# Reshaping a nanobody against the sulfur carrier protein ThiS

The surface this nanobody covers on ThiS, a sulfur carrier protein from Succinimonas, is a stretch of β-sheet and the loops around it, where exposed phenylalanines lie beside acidic and amide side chains. None of these binders has been made or assayed; all structures and outcomes are computed.

Target sequence: MKIQLNGKSVETGAGTLKALLETLPDLPEHYAVALNDEIIPKERLNAAELHEGDAVEVFSFMAGGAF

Starting nanobody: QVQLQESGGGLVQAGGSLRLSCAASGNDLSKNPMGWYRQAPGKEREFVASILSSGLKFYADSVKGRFTISRDNAKNTVYLQMNSLKPEDTAVYYCAVLTYSGSGYVLEPIYWGQGTQVTVSS

Modelled complex:
């Protein structure tokens, strides 16, 4: 399926956010994940299903600051 | 290459509203995170609001509940609706394109607009 990941179109076989995250390199120790316009907490990553055209954002704040 | 043009600034009385627009040309930026920043005379440029590729929105504490960022991807344009304006909101407002740097997970501005002046009188 095709999804948006941090603004880039990617092809993935992952069915959940957790499965998608396991494919990502160099994830920082502390990060946030959004599915569309909703922040998804770590305990819900397994249950967060991915569908065609979903927008996923994986991000970390700079140390000590806002954007 | 990429050009950002802010518009919608001006003089407004305290308590009034303005809507800023940021039109992008050169590239389709519908998938980039975008932000609004402002700089008052003699002060550092400060964060105001951002909208991420997913649609998630962030606001500085000083503007929460008064300002709303939005995006129209068909027009390649980002908006800042500013309500309940105060004299301390007086500044030049800049839009910026944000990108994920380094590791691919930290956002930072990479392109800036020219700025639009907002002046709030009492």

Numbering runs sequentially along each chain, with no antibody scheme. Initially, the binder's CDR2 lies across target E57 and F59, while CDR3 reaches from target N6 to the P25 loop and the C-terminal tail.

## L to I at position 52 and Y to L at position 105

Together, L to I at position 52 and Y to L at position 105 leave the nanobody a weaker predicted binder. In CDR2, L52 rests on target E57 and F59; in CDR3, Y105 lies against target L27, P28 and V58. The candidate cannot be placed reliably, and this pairing alone cannot tell us which mutation is responsible.

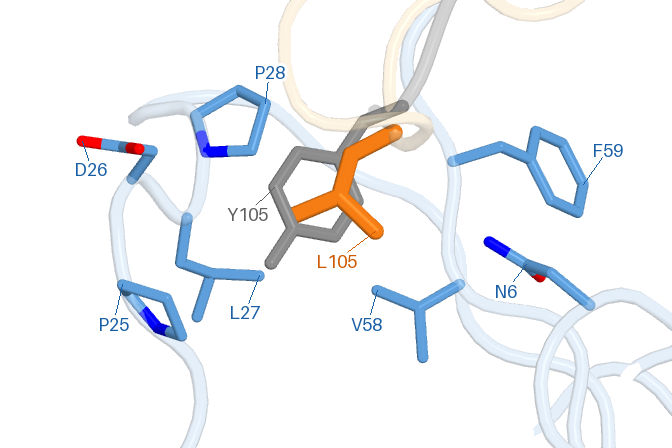
Y to L at position 105 near target P25, L27, P28 and V58, with the old side chain gray, the new one orange and target residues blue. Dashes in these pictures mark polar contacts in a single prediction; the discussion ignores those that don't recur across predictions.

## G to S at position 102

The prediction for G to S at position 102 is that binding is down. This CDR3 glycine has no lasting contact with ThiS, and the variant's placement is uncertain, so contacts do not explain the loss. Perhaps the loop needs glycine's backbone freedom.

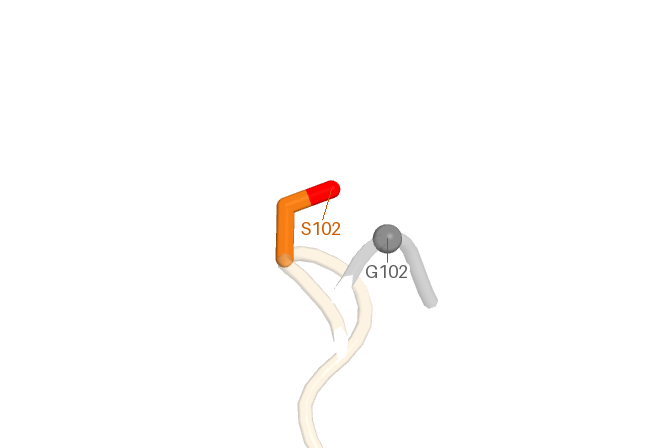
G to S at position 102, with no target residue near enough to draw.

## G to D at position 104

With G to D at position 104, modelled binding deteriorates. G104, in CDR3, only grazes target N6, and the aspartate variant has no dependable binding geometry. Added negative charge may be unwelcome on an already acidic surface.

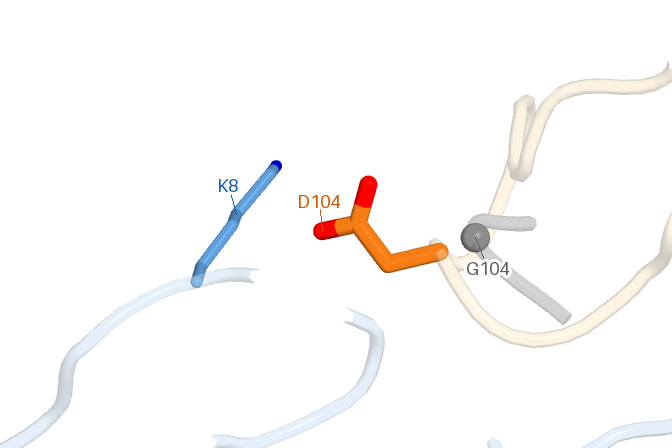
G to D at position 104, beside target K8.

## K to N at position 31

Changing K to N at position 31 is predicted to give a weaker binder. This CDR1 lysine leans on target G7. The shorter asparagine might not reach as far, although the resulting complex is too uncertain to check.

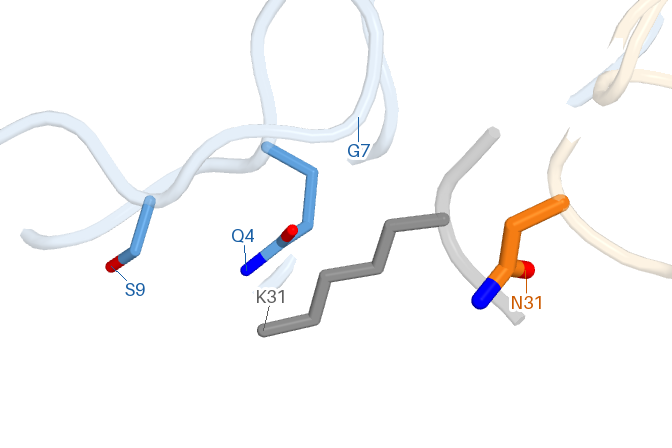
K to N at position 31, with target Q4, G7 and S9.

## Y to L at position 105

For Y to L at position 105 alone, computed binding is down. The tyrosine fits against target L27, P28 and V58 and hydrogen-bonds to the backbone of P25, while its main chain pairs with target S60. No clear arrangement emerges with leucine, which keeps the hydrophobicity but presumably lacks the ring's reach and the hydroxyl this site uses.

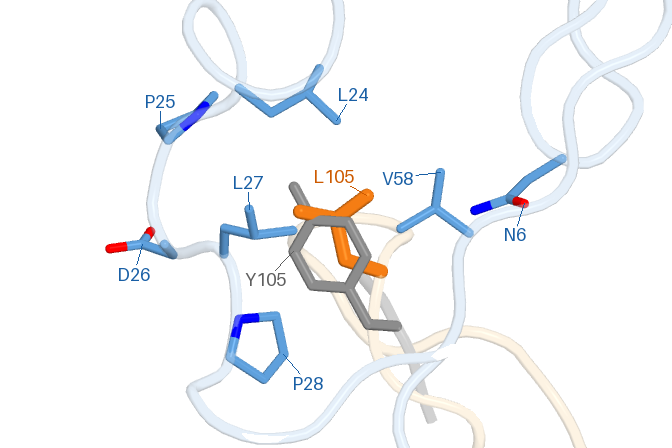
Y to L at position 105, with target L24 through P28 and V58.

## L to F at position 107

With L to F at position 107, binding is expected to deteriorate. L107, in CDR3, touches F67 in the target's tail. An aromatic partner might seem natural there, but the candidate finds no reliable position, suggesting that the larger ring fits poorly.

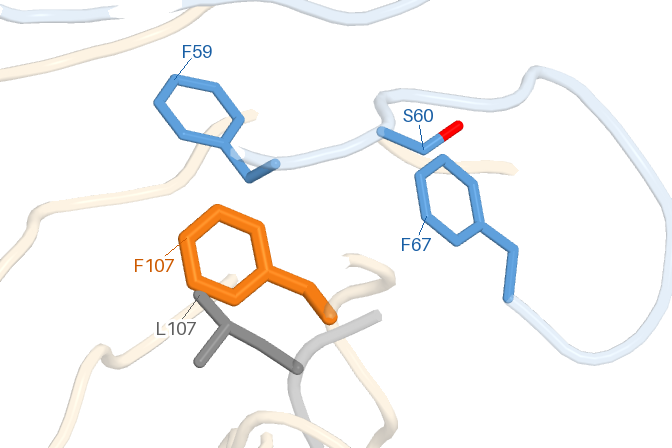
L to F at position 107, with target F59, S60 and F67.

## L to I at position 52

On its own, L to I at position 52 leaves a weaker predicted binder. Leucine's contacts with target E57 and F59 give way to an ill-defined complex. Isoleucine branches closer to the backbone, so shape is the likely problem. Each mutation in the first candidate is thus unfavorable by itself.

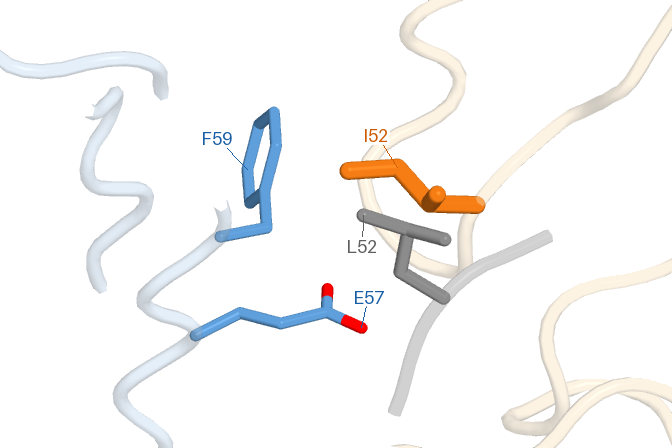
L to I at position 52, with target E57 and F59.

## L to W at position 56 and Y to F at position 100

Here is the call for L to W at position 56 with Y to F at position 100: predicted binding is sharply down. L56, in CDR2, contacts target I39 and F59; Y100, in CDR3, sits against target N6, E57 and F59 and hydrogen-bonds to E57. The new contacts cannot be read with confidence. Tryptophan's bulk, the missing hydroxyl or both could be responsible.

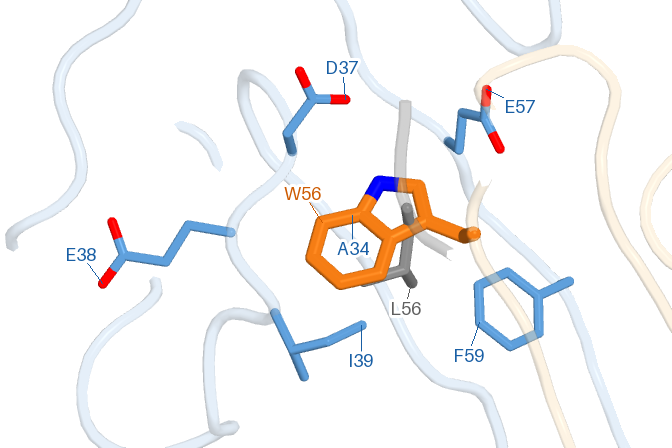
L to W at position 56, with target D37, E38, I39 and F59.

## S to L at position 53 and G to L at position 104

With S to L at position 53 and G to L at position 104, modelled binding stays about the same. L53, in CDR2, gives up serine's side-chain hydrogen bond to target E57, keeps the backbone one, and touches target N6. L104 forms a backbone hydrogen bond to that same asparagine, so glycine is not indispensable here.

Elsewhere, binder K31 loses target G7, and binder S54 loses target N36. Gains and losses appear to cancel, and the starting design remains the running best.

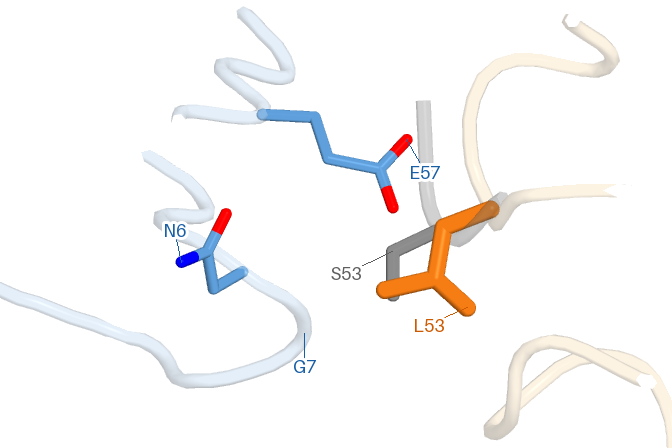
S to L at position 53, with target N6, G7 and E57.

## S to R at position 53

Mutating S to R at position 53 makes a weaker binder in the prediction. Arginine could in principle replace serine's hydrogen bond to target E57 with a salt bridge, but no trustworthy complex supports that. Since leucine is tolerated in the previous pair, arginine's length or charge may be the difficulty.

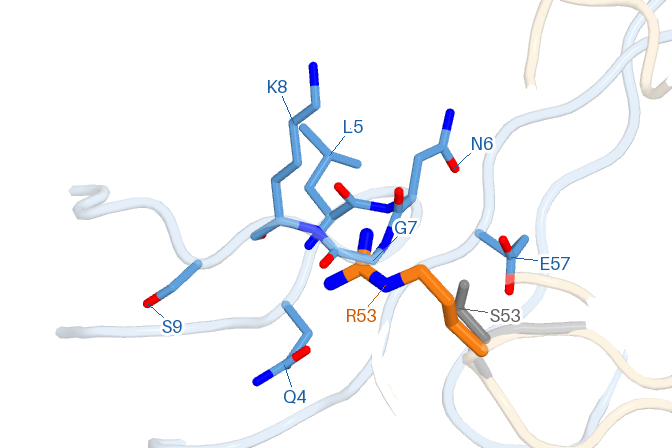
S to R at position 53, laid onto the earlier design's pose, with target Q4 through S9 and E57.

## L to A at position 56

For L to A at position 56, predicted binding is up. Where leucine lies against target I39 and F59, alanine touches D37. Binder F47, in the framework, gains target F61, and binder Y105 adds target L24 and D26. Binder K31, Y100 and L107 lose packing against target G7, E57 and F67, respectively.

Such widespread changes suggest that trimming this side chain lets the whole nanobody settle differently. This candidate becomes the running best.

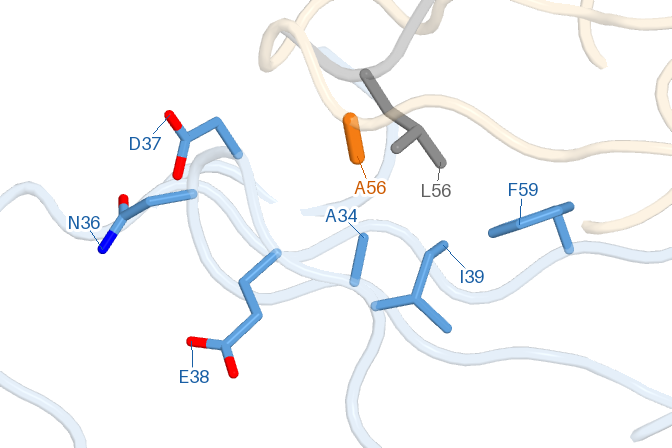
L to A at position 56, with target D37, I39 and F59.

## S to K at position 54 and F to Y at position 58

With S to K at position 54 and F to Y at position 58, both in CDR2, computed binding improves. K54 gives up serine's hydrogen bonds to target N36 and E57 and lies along N36 and A55; its charge may suit the acidic neighborhood, though no salt bridge appears. Y58 keeps target F59 and F61, loses F67, and adds A32 and I39.

Binder A56 and Y100 also gain packing against target E38 and E57, respectively, while binder S53 loses its backbone bond to E57. Neither mutation can be credited separately, and both join A56 in the running best.

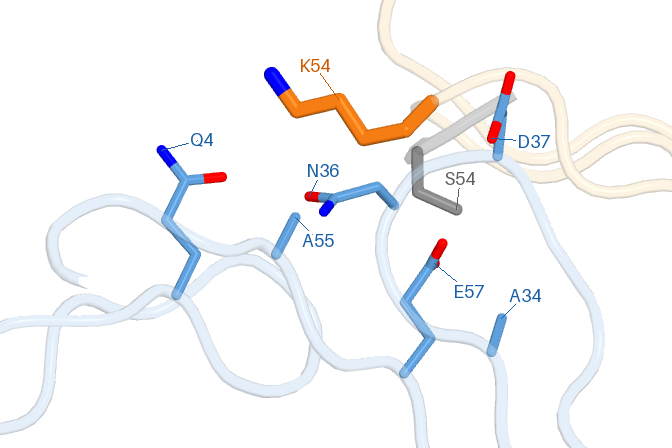
S to K at position 54, with target N36, D37, A55 and E57.

## Y to D at position 58

Changing Y to D at position 58 leaves a far weaker predicted binder. The tyrosine covers a hydrophobic patch of target A32, I39, F59 and F61, and with aspartate no convincing complex forms. A short carboxylate would cover little of that patch and be costly to bury.

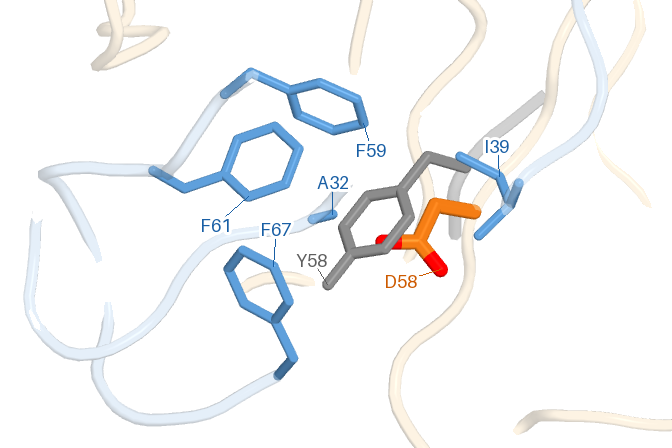
Y to D at position 58, with target A32, I39, F59 and F61.

## A to K at position 56

The call for A to K at position 56 is a steep fall in predicted binding. Alanine sits against target D37 and E38, which might seem to invite a positive charge, yet the lysine variant has no well-defined placement. Given that alanine also beats leucine, space probably matters more than charge here.

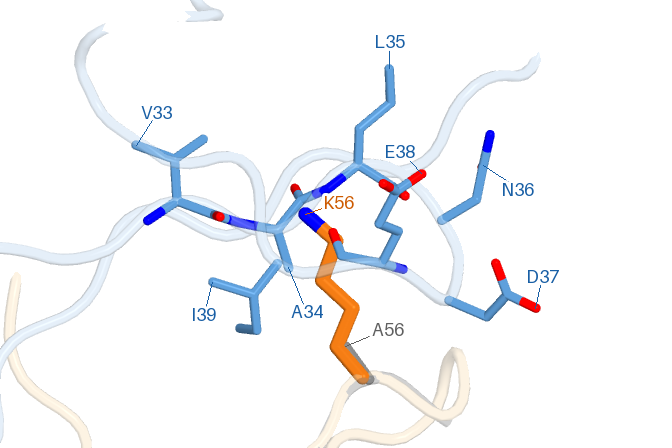
A to K at position 56, laid onto the earlier design's pose, with target V33 through I39.

## L to F at position 52

With L to F at position 52, binding is expected to improve. Phenylalanine keeps leucine's partners, target E57 and F59, while binder Y100 gains a hydrogen bond to target N6. A flat ring may meet F59 better than either leucine or isoleucine can. The mutation is carried into the running best.

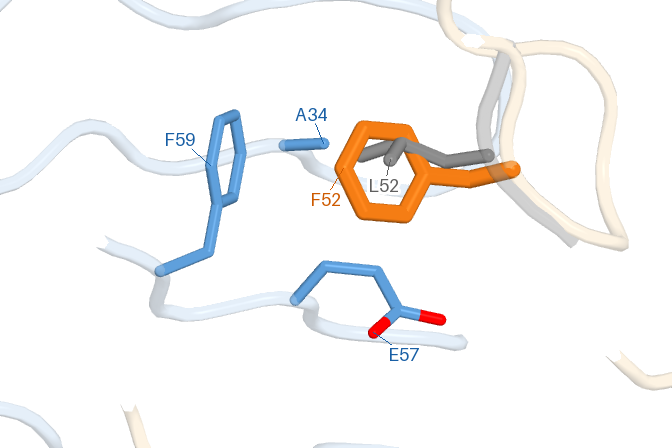
L to F at position 52, with target A34, E57 and F59.

## G to N at position 104 and L to F at position 107

Combining G to N at position 104 with L to F at position 107 gives a much weaker modelled binder. In the running best, the G104 backbone bonds to target N6, and L107 contacts target F59 and F61 while pairing with the S60 backbone. Now the nanobody shifts: N104 merely brushes target D26, and F107 lies against target N6 and F59, pairing with the backbone of V58 and S60.

New contacts appear, including binder R45 with target F67, but binder K54 loses target N36 and A55, and binder Y58 loses target F59. F107 is a suspect from its earlier showing, though N104 may contribute.

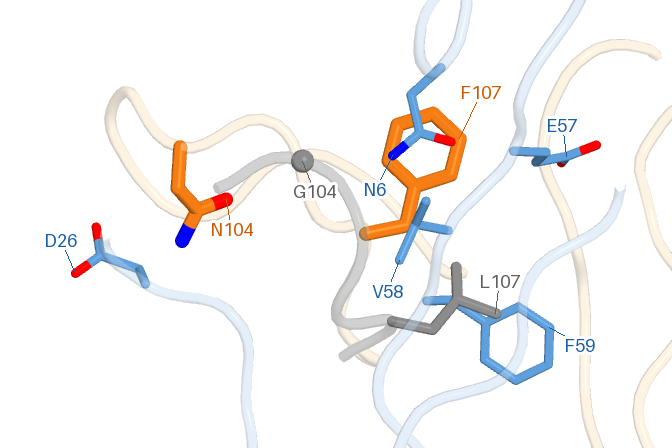
L to F at position 107 and G to N at position 104, with the old binder laid onto the new pose, near target N6, D26, V58 and F59.

## Y to F at position 100

For Y to F at position 100 alone, predicted binding is far down. The ring still rests against target N6 and F59, but the hydrogen bonds to N6 and E57 disappear. Only the hydroxyl differs, so those bonds very likely anchor the interface.

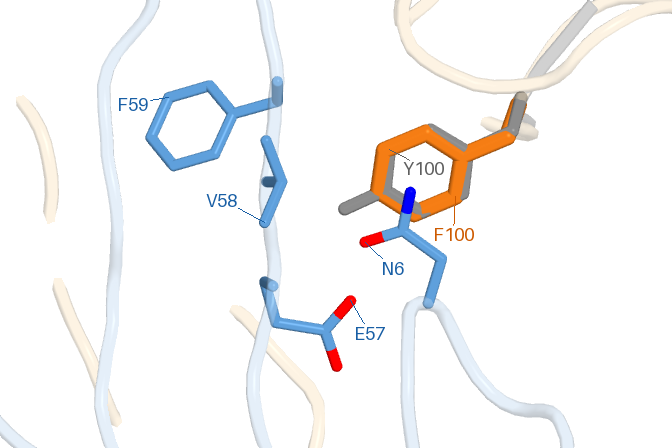
Y to F at position 100, with target N6, E57, V58 and F59.

## The resulting design and what ThiS asks of a binder

The best design overall carries L to F at position 52, S to K at position 54, L to A at position 56 and F to Y at position 58, all in CDR2. It is predicted to bind far better than the start, with a confidently modelled interface.

Final sequence: QVQLQESGGGLVQAGGSLRLSCAASGNDLSKNPMGWYRQAPGKEREFVASIFSKGAKYYADSVKGRFTISRDNAKNTVYLQMNSLKPEDTAVYYCAVLTYSGSGYVLEPIYWGQGTQVTVSS

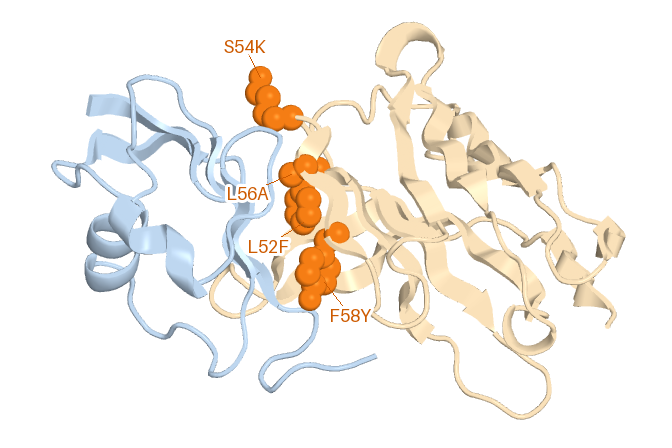
The final complex, with the target pale blue, the binder pale orange and the side chains that differ from the start as orange spheres.

The predictions favor aromatic cover around target F59: phenylalanine at binder position 52, and a ring at 58 that also reaches target I39 and F61. They favor a small residue at binder position 56, and accept lysine at 54, seen only alongside Y58. In CDR3, they favor keeping tyrosine at 100 to bond with target N6 and E57, tyrosine at 105 against the target's P25 loop, and leucine at 107, with the backbones of the latter pair meeting target S60.

On the binder, the predictions argue against isoleucine at 52, long side chains at 56, aspartate at 58 or 104, and phenylalanine at 100 or 107, and they prefer K31 and G102 to the replacements tried. Acidic neighbors alone do not justify a positive charge, as arginine at 53 and lysine at 56 show. On this surface, shape and well-placed hydrogen bonds appear to count for more.